# Fitting a minibinder to an Oscillospiraceae protein

Target, a nucleotide modification associated domain-containing protein from Oscillospiraceae: MVWESKKHVVPRLDYFENQGVMTGSKEFPRVDHMIDEFRYKLETVGESIKGYVWHGPYCYNYCRDNGQIKAEAEFPLTKEGTDEIFHWLEEMYTVMERESRVGN

Starting binder, 80 residues: VSEKEIEKILLELLEKYLENPDDFDDFESLIDEYSIENGVYIRGIRVMRYKGIHYLYVKFKGEEFEFIFNKDGEYKLIKL

The predicted pose of the binder on its target:
Amino acid sequence: MVWESKKHVVPRLDYFENQGVMTGSKEFPRVDHMIDEFRYKLETVGESIKGYVWHGPYCYNYCRDNGQIKAEAEFPLTKEGTDEIFHWLEEMYTVMERESRVGN
Amino acid sequence: VSEKEIEKILLELLEKYLENPDDFDDFESLIDEYSIENGVYIRGIRVMRYKGIHYLYVKFKGEEFEFIFNKDGEYKLIKL
């Protein structure tokens, strides 16, 4: 279990229905977050929610412009879509935590 | 003391951000640039924008703050 719950990780549907946008982060165990950490962005695009994940410490703009976004995904603008985002973030965190062990 | 220090920093960055506030991600870029240039740890751990209001959760000197602002430069800083 990466997070105890979806709360504070993925906003409720109405946030996205009102064109909400957000970024969040999670530290990797025993890794200095100034070297590496899990970062993500969620935003409404048209009638979908787009998600992005990347290795920190830099922000979305820097990583996008340098081709360093690890993965992107698109989800339906529905309550079920927000649950899909949460599971996707858990999957990506698990993958990216393993990658962080290689870097230290 | 740290609250007054981070308030001054965030207000300077907010002024720069409001010159061209179209890109949501620009404020985090400004924080990163400031942190690198000045050798200090300031970290936006979560940023949200909802109905034209920004909610920034930032770590500074081992403390956490919530910085809330709108497009007109009205703001609130809360030590958490």

The site spans the target's strand from Val21 to Ser25, neighbouring Arg39 and Lys41, helical Tyr15, Tyr60 and Asn61, and loops carrying His33, Met34, Glu37 and Tyr58. The binder meets it mainly with its first strand and second helix.

All structures and outcomes here are model predictions, untested by experiment. Each trial is compared with the incumbent, the best design so far.

## 1. What does E28T do in the binder's second helix?

Predicted affinity falls. Glu28 hydrogen-bonds to target Thr23 and forms a salt bridge with target Arg39. Threonine, short and neutral, holds no steady contact. Binder Asp32 picks up Arg39, apparently without making up the loss.

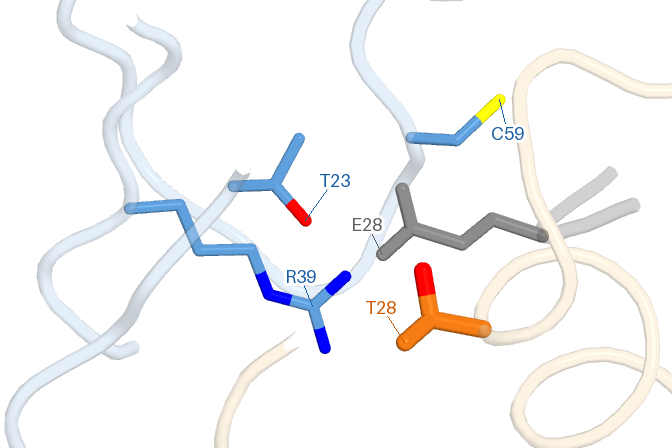
E28T beside target Thr23 and Arg39, with the old side chain gray, the new one orange and target residues blue. Only one of the repeated predictions is pictured each time, with dashes for its possible hydrogen bonds; the discussion ignores those that don't recur across predictions.

## 2. How does D32T fare, a turn further along?

It is a poorer predicted binder. Binder Asp32 hydrogen-bonds to the backbone of target Cys59, whereas threonine only rests against target Tyr58. That packing seems a poor exchange for a well-placed carboxylate.

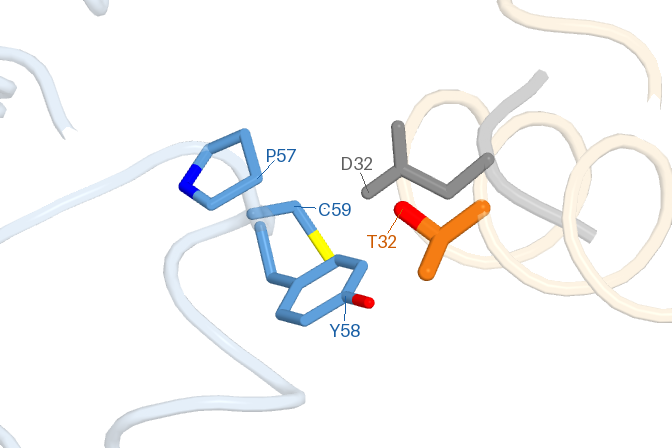
D32T with target Pro57, Tyr58 and Cys59.

## 3. What happens with R43K in the first strand?

Predicted affinity rises, and R43K joins the incumbent. Lysine keeps arginine's salt bridge to target Glu37 and adds packing against target His33, while binder Asp23 gains a hydrogen bond to target Asn61. Both side chains lie near the target's positive Arg39, but the slimmer lysine may fit this spot more easily.

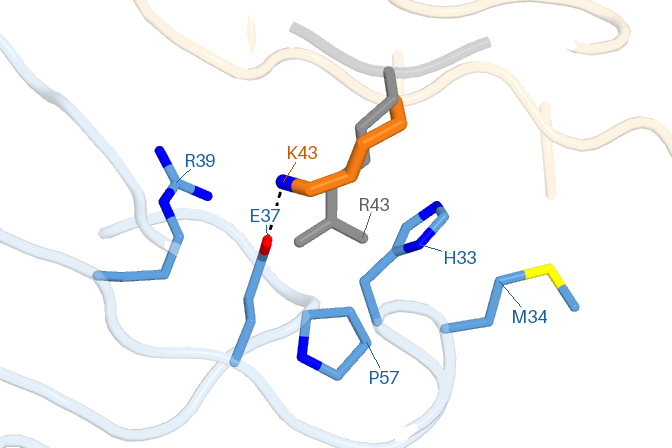
R43K among target His33, Glu37 and Arg39.

## 4. Does Y50L matter, further along that strand?

Predicted affinity holds about level, so Tyr50 stays. Leucine lies against target Tyr15 and Asn18 just as tyrosine does, suggesting that this contact needs neither a ring nor a hydroxyl.

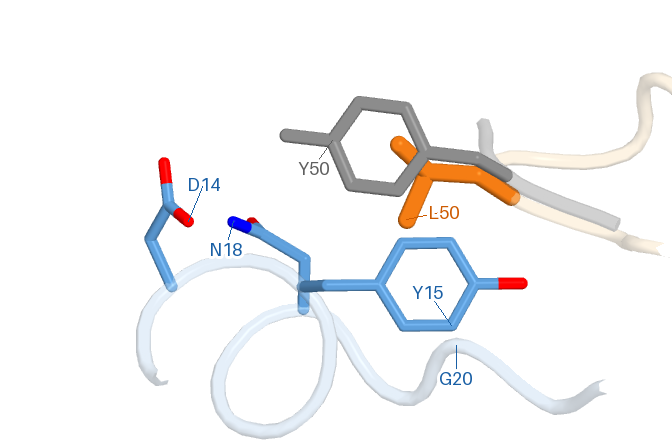
Y50L near target Tyr15 and Asn18.

## 5. What comes of I36L in the second helix?

By the model, it is about as likely to bind, and the incumbent stands. Ile36 only grazes target Tyr58 and leucine makes no lasting contact, so there is probably little to lose.

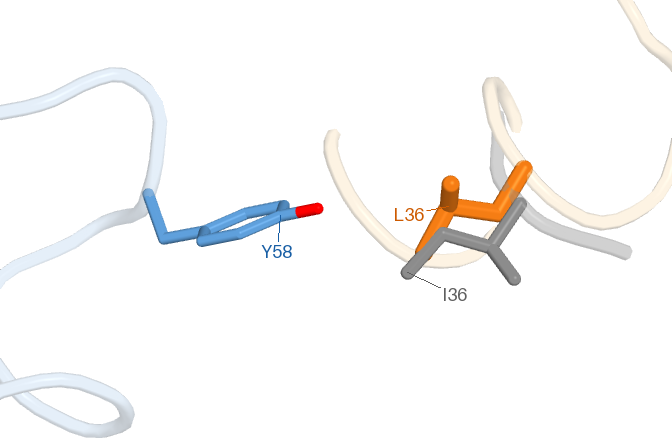
I36L beside target Tyr58.

## 6. What is the effect of V47I in the first strand?

The result is a poorer predicted binder. Both residues pair backbone to backbone with target Thr23. Binder Asp32 loses its packing against target Tyr58, but the contacts at position 47 itself do not explain the drop.

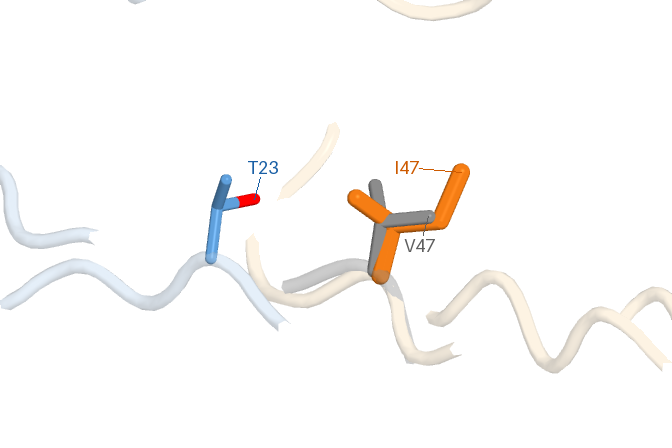
V47I opposite target Thr23.

## 7. How does D32T do with Lys43 in place?

Predicted affinity falls sharply. Threonine again touches target Tyr58 while giving up the hydrogen bond to the target's Cys59 backbone, and binder Asp23 lets go of target Asn61. Losing the same Cys59 bond in both backgrounds strengthens the case that it matters.

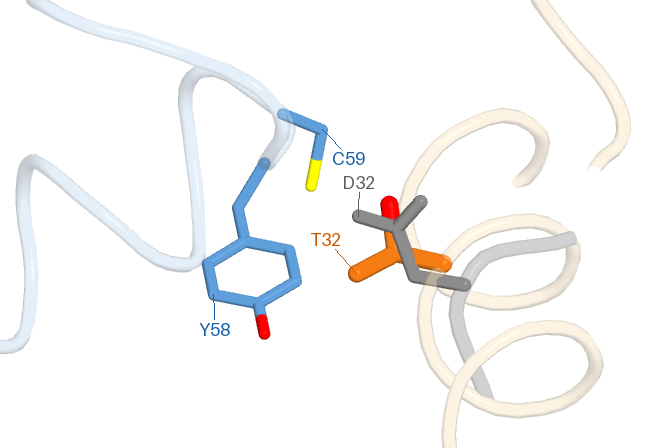
D32T with target Tyr58 and Cys59.

## 8. What does R49V do to the first strand?

This variant is far less likely to bind, by the model. Arg49 makes backbone hydrogen bonds with target Tyr15 and Val21 and packs against the latter. With valine, the binder cannot be placed reliably, so there are no new contacts to compare. The long side chain may help seat this end of the strand.

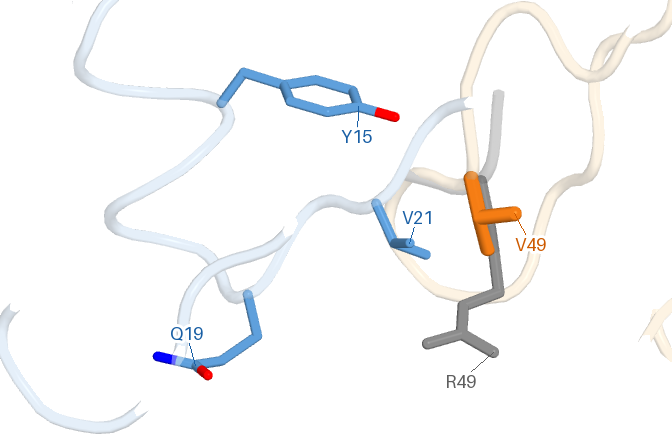
R49V laid onto the earlier design's pose, near target Tyr15, Gln19 and Val21.

## 9. How about D23L, in the loop before the second helix?

It is a much poorer predicted binder. Asp23 hydrogen-bonds to target Asn61, which leucine's side chain cannot do. Binder Phe24 also leaves target Val21 and Met22, and binder Asp25 trades its salt bridge with target Lys41 for one with Arg64. The substitution appears to shift the whole neighbourhood.

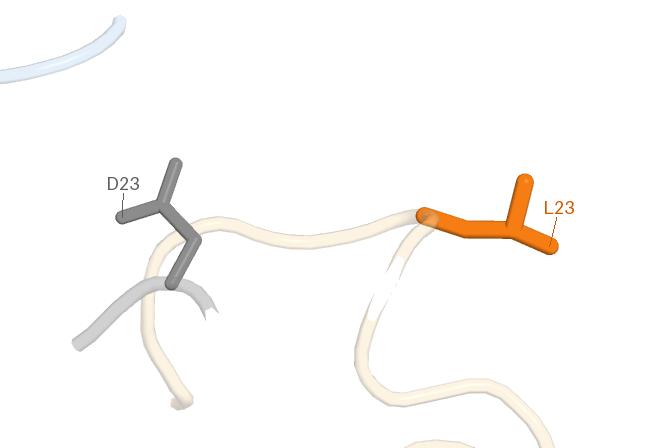
D23L with the old binder laid onto the new pose, and no target residue close enough to draw.

## 10. Where does R49H leave the design?

Predicted affinity falls a long way. Histidine keeps the backbone bonds to target Tyr15 and Val21 but loses the packing on Val21, and binder Asp25 stops packing on target Tyr60 and Asn61. Taken with R49V, this suggests that arginine's length or charge contributes beyond strand pairing.

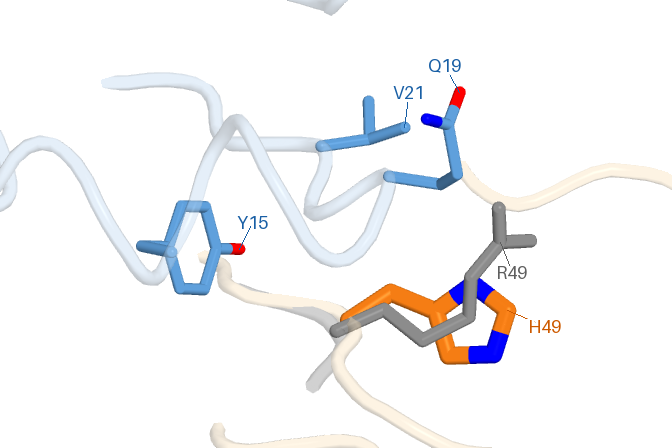
R49H near target Tyr15, Gln19 and Val21.

## 11. What follows from F24Y in the binder's loop?

The model makes binding much less likely. Phe24 nestles against target Val21 and Met22, while tyrosine finds no steady partner. Binder Asp23 and Asp25 also lose target Asn61 and Lys41, respectively. A hydroxyl is costly to bury against nonpolar groups, which may push the ring off this patch.

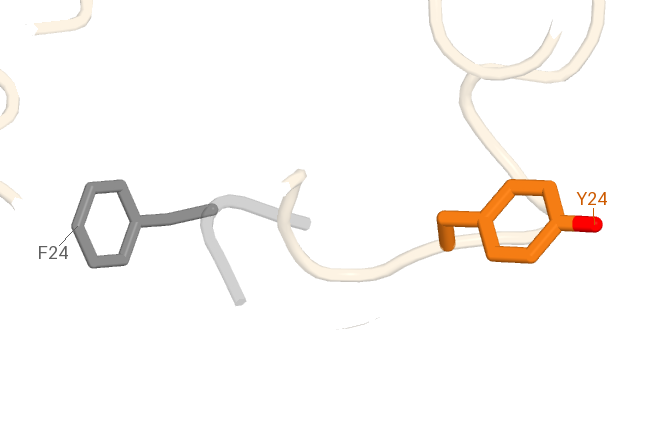
F24Y with the old binder laid onto the new pose, and no target residue near enough to show.

## 12. What does Y41R do, just before the first strand?

Predicted affinity rises greatly, and the incumbent now carries both R43K and Y41R. Tyr41 packs against target His33 and Met34. Arginine keeps Met34 and forms a salt bridge with the target's Asp32, and binder Lys43 gains packing on target Met34 and Pro57.

The new charge pair and closer fit plausibly outweigh losses along the strand, where binder Met48 leaves target Met22 and binder Arg49 loses its backbone bond to target Val21.

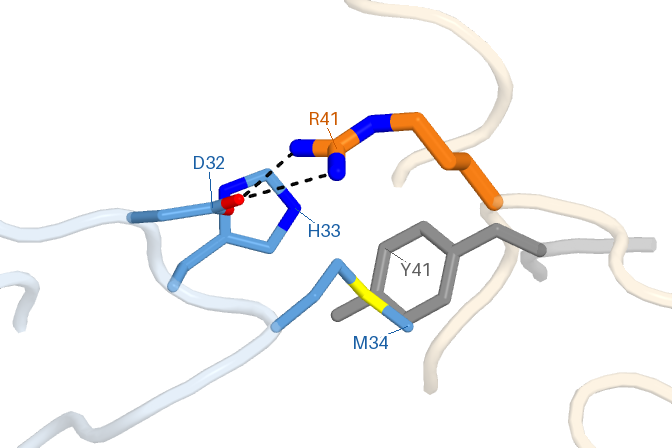
Y41R with target Asp32, His33 and Met34.

## 13. How does V47L compare with the new incumbent?

Predicted affinity is essentially unchanged, and Val47 stays. Leucine preserves the backbone hydrogen bonds to target Thr23. Isoleucine also paired with Thr23 in the earlier background, so these contacts leave the difference between the two unexplained.

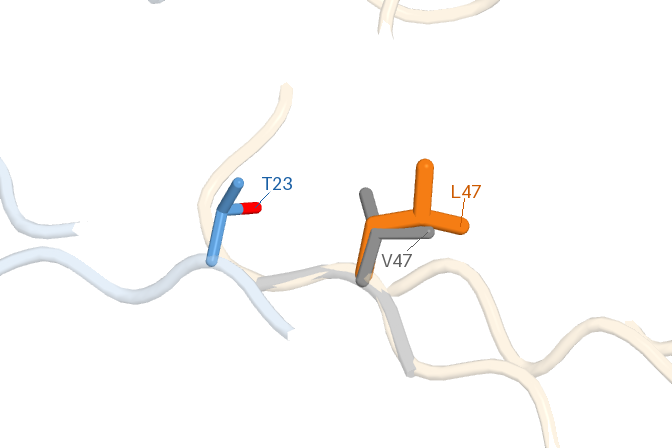
V47L opposite target Thr23.

## 14. What does E28D change in the second helix?

It gives a far poorer predicted binder. Aspartate retains the salt bridge to target Arg39 but, being one carbon shorter, loses the hydrogen bond to target Thr23. E28T lost that bond too, so glutamate's reach seems to matter as well as its charge.

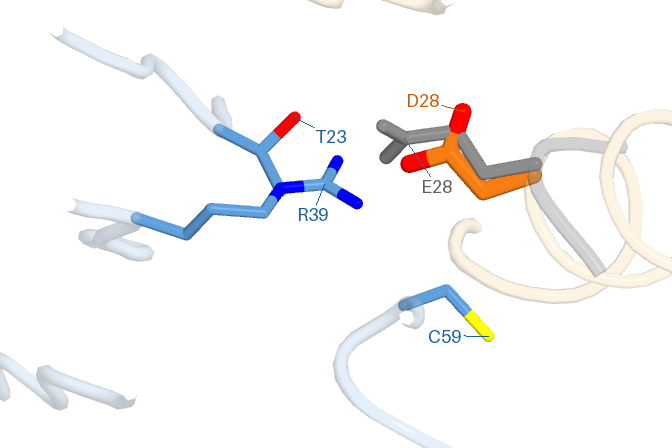
E28D with target Thr23 and Arg39.

## 15. How does the first strand respond to K43V?

Binding becomes far less likely, by the model. Lys43 pairs with target Glu37 and lies against target His33, Met34 and Pro57. The valine variant yields no dependable pose. Valine has neither the charge nor the length that lysine and arginine share, and either loss could be responsible.

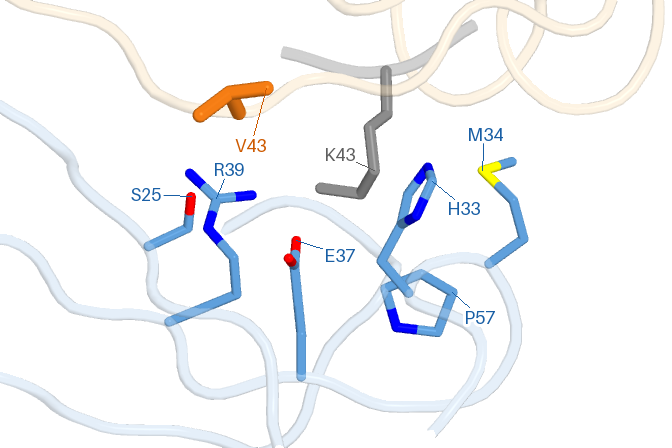
K43V laid onto the earlier design's pose, among target His33, Met34, Glu37 and Pro57.

## 16. What is the result of D25E in the second helix?

Predicted affinity falls steeply. Like aspartate, glutamate forms a salt bridge with target Lys41 and packs on target Tyr60 and Asn61; it even adds packing on Lys41. The contacts do not account for the outcome, though the longer side chain might be strained in this space.

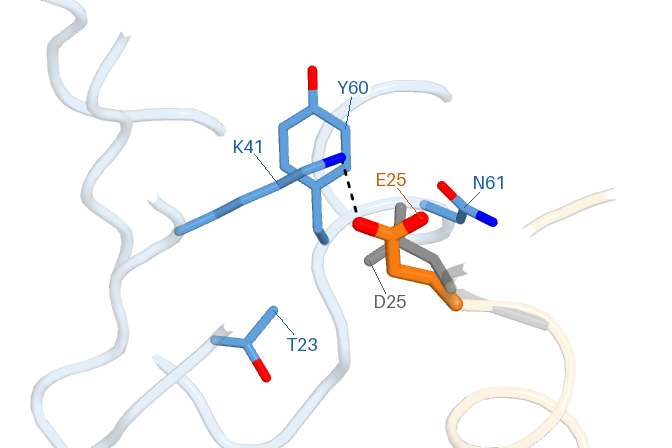
D25E beside target Lys41, Tyr60 and Asn61.

## 17. What does K59E do in the second strand?

The variant is a much poorer predicted binder. Lys59 forms a salt bridge with target Glu27 and packs against target His33. Glutamate hydrogen-bonds to His33 but puts a negative charge beside Glu27, and turning attraction into repulsion probably costs more than that bond returns.

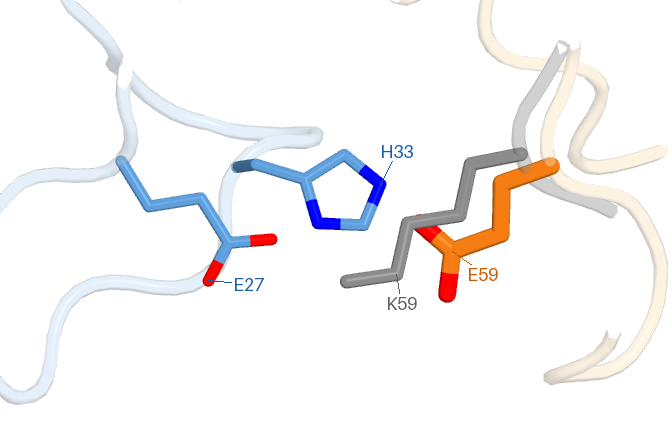
K59E with target Glu27 and His33.

## Which design comes out best?

It carries Y41R and R43K, and is a far better predicted binder than the starting design.

Final sequence: VSEKEIEKILLELLEKYLENPDDFDDFESLIDEYSIENGVRIKGIRVMRYKGIHYLYVKFKGEEFEFIFNKDGEYKLIKL

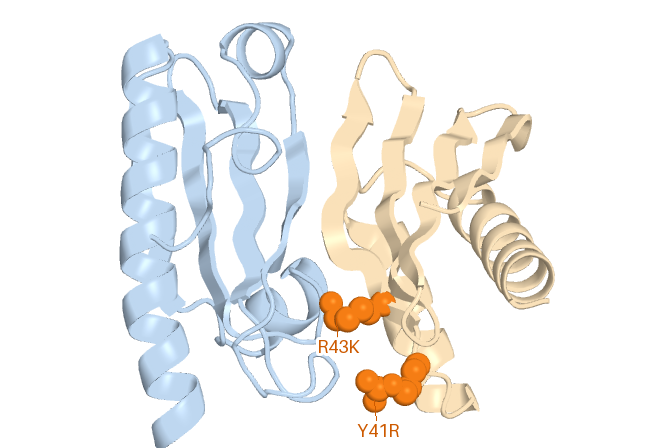
The final complex, with the target pale blue, the binder pale orange and the side chains that differ from the start as orange spheres.

## What does this target want from a binder?

The predictions favor a binder strand paired with the target's Thr23 and Ser25, flanked by positive side chains facing acidic loops: binder Arg41 for target Asp32, Lys43 for Glu37, and Lys59 for Glu27. Further along the strand, they prefer arginine at binder position 49 to valine or histidine.

Around the binder's second helix, they favor acids of particular lengths: binder Asp23 for target Asn61, Asp25 for Lys41, Glu28 for Thr23 and Arg39, and Asp32 for the Cys59 backbone. Binder position 24 suits a nonpolar ring against target Val21 and Met22.

Leucine is tolerated at binder positions 36, 47 and 50, without predicted gain. The model argues against resizing or neutralizing the acids as tried here, a hydroxyl on the ring at 24, valine at 43, isoleucine at 47 and a negative charge at 59.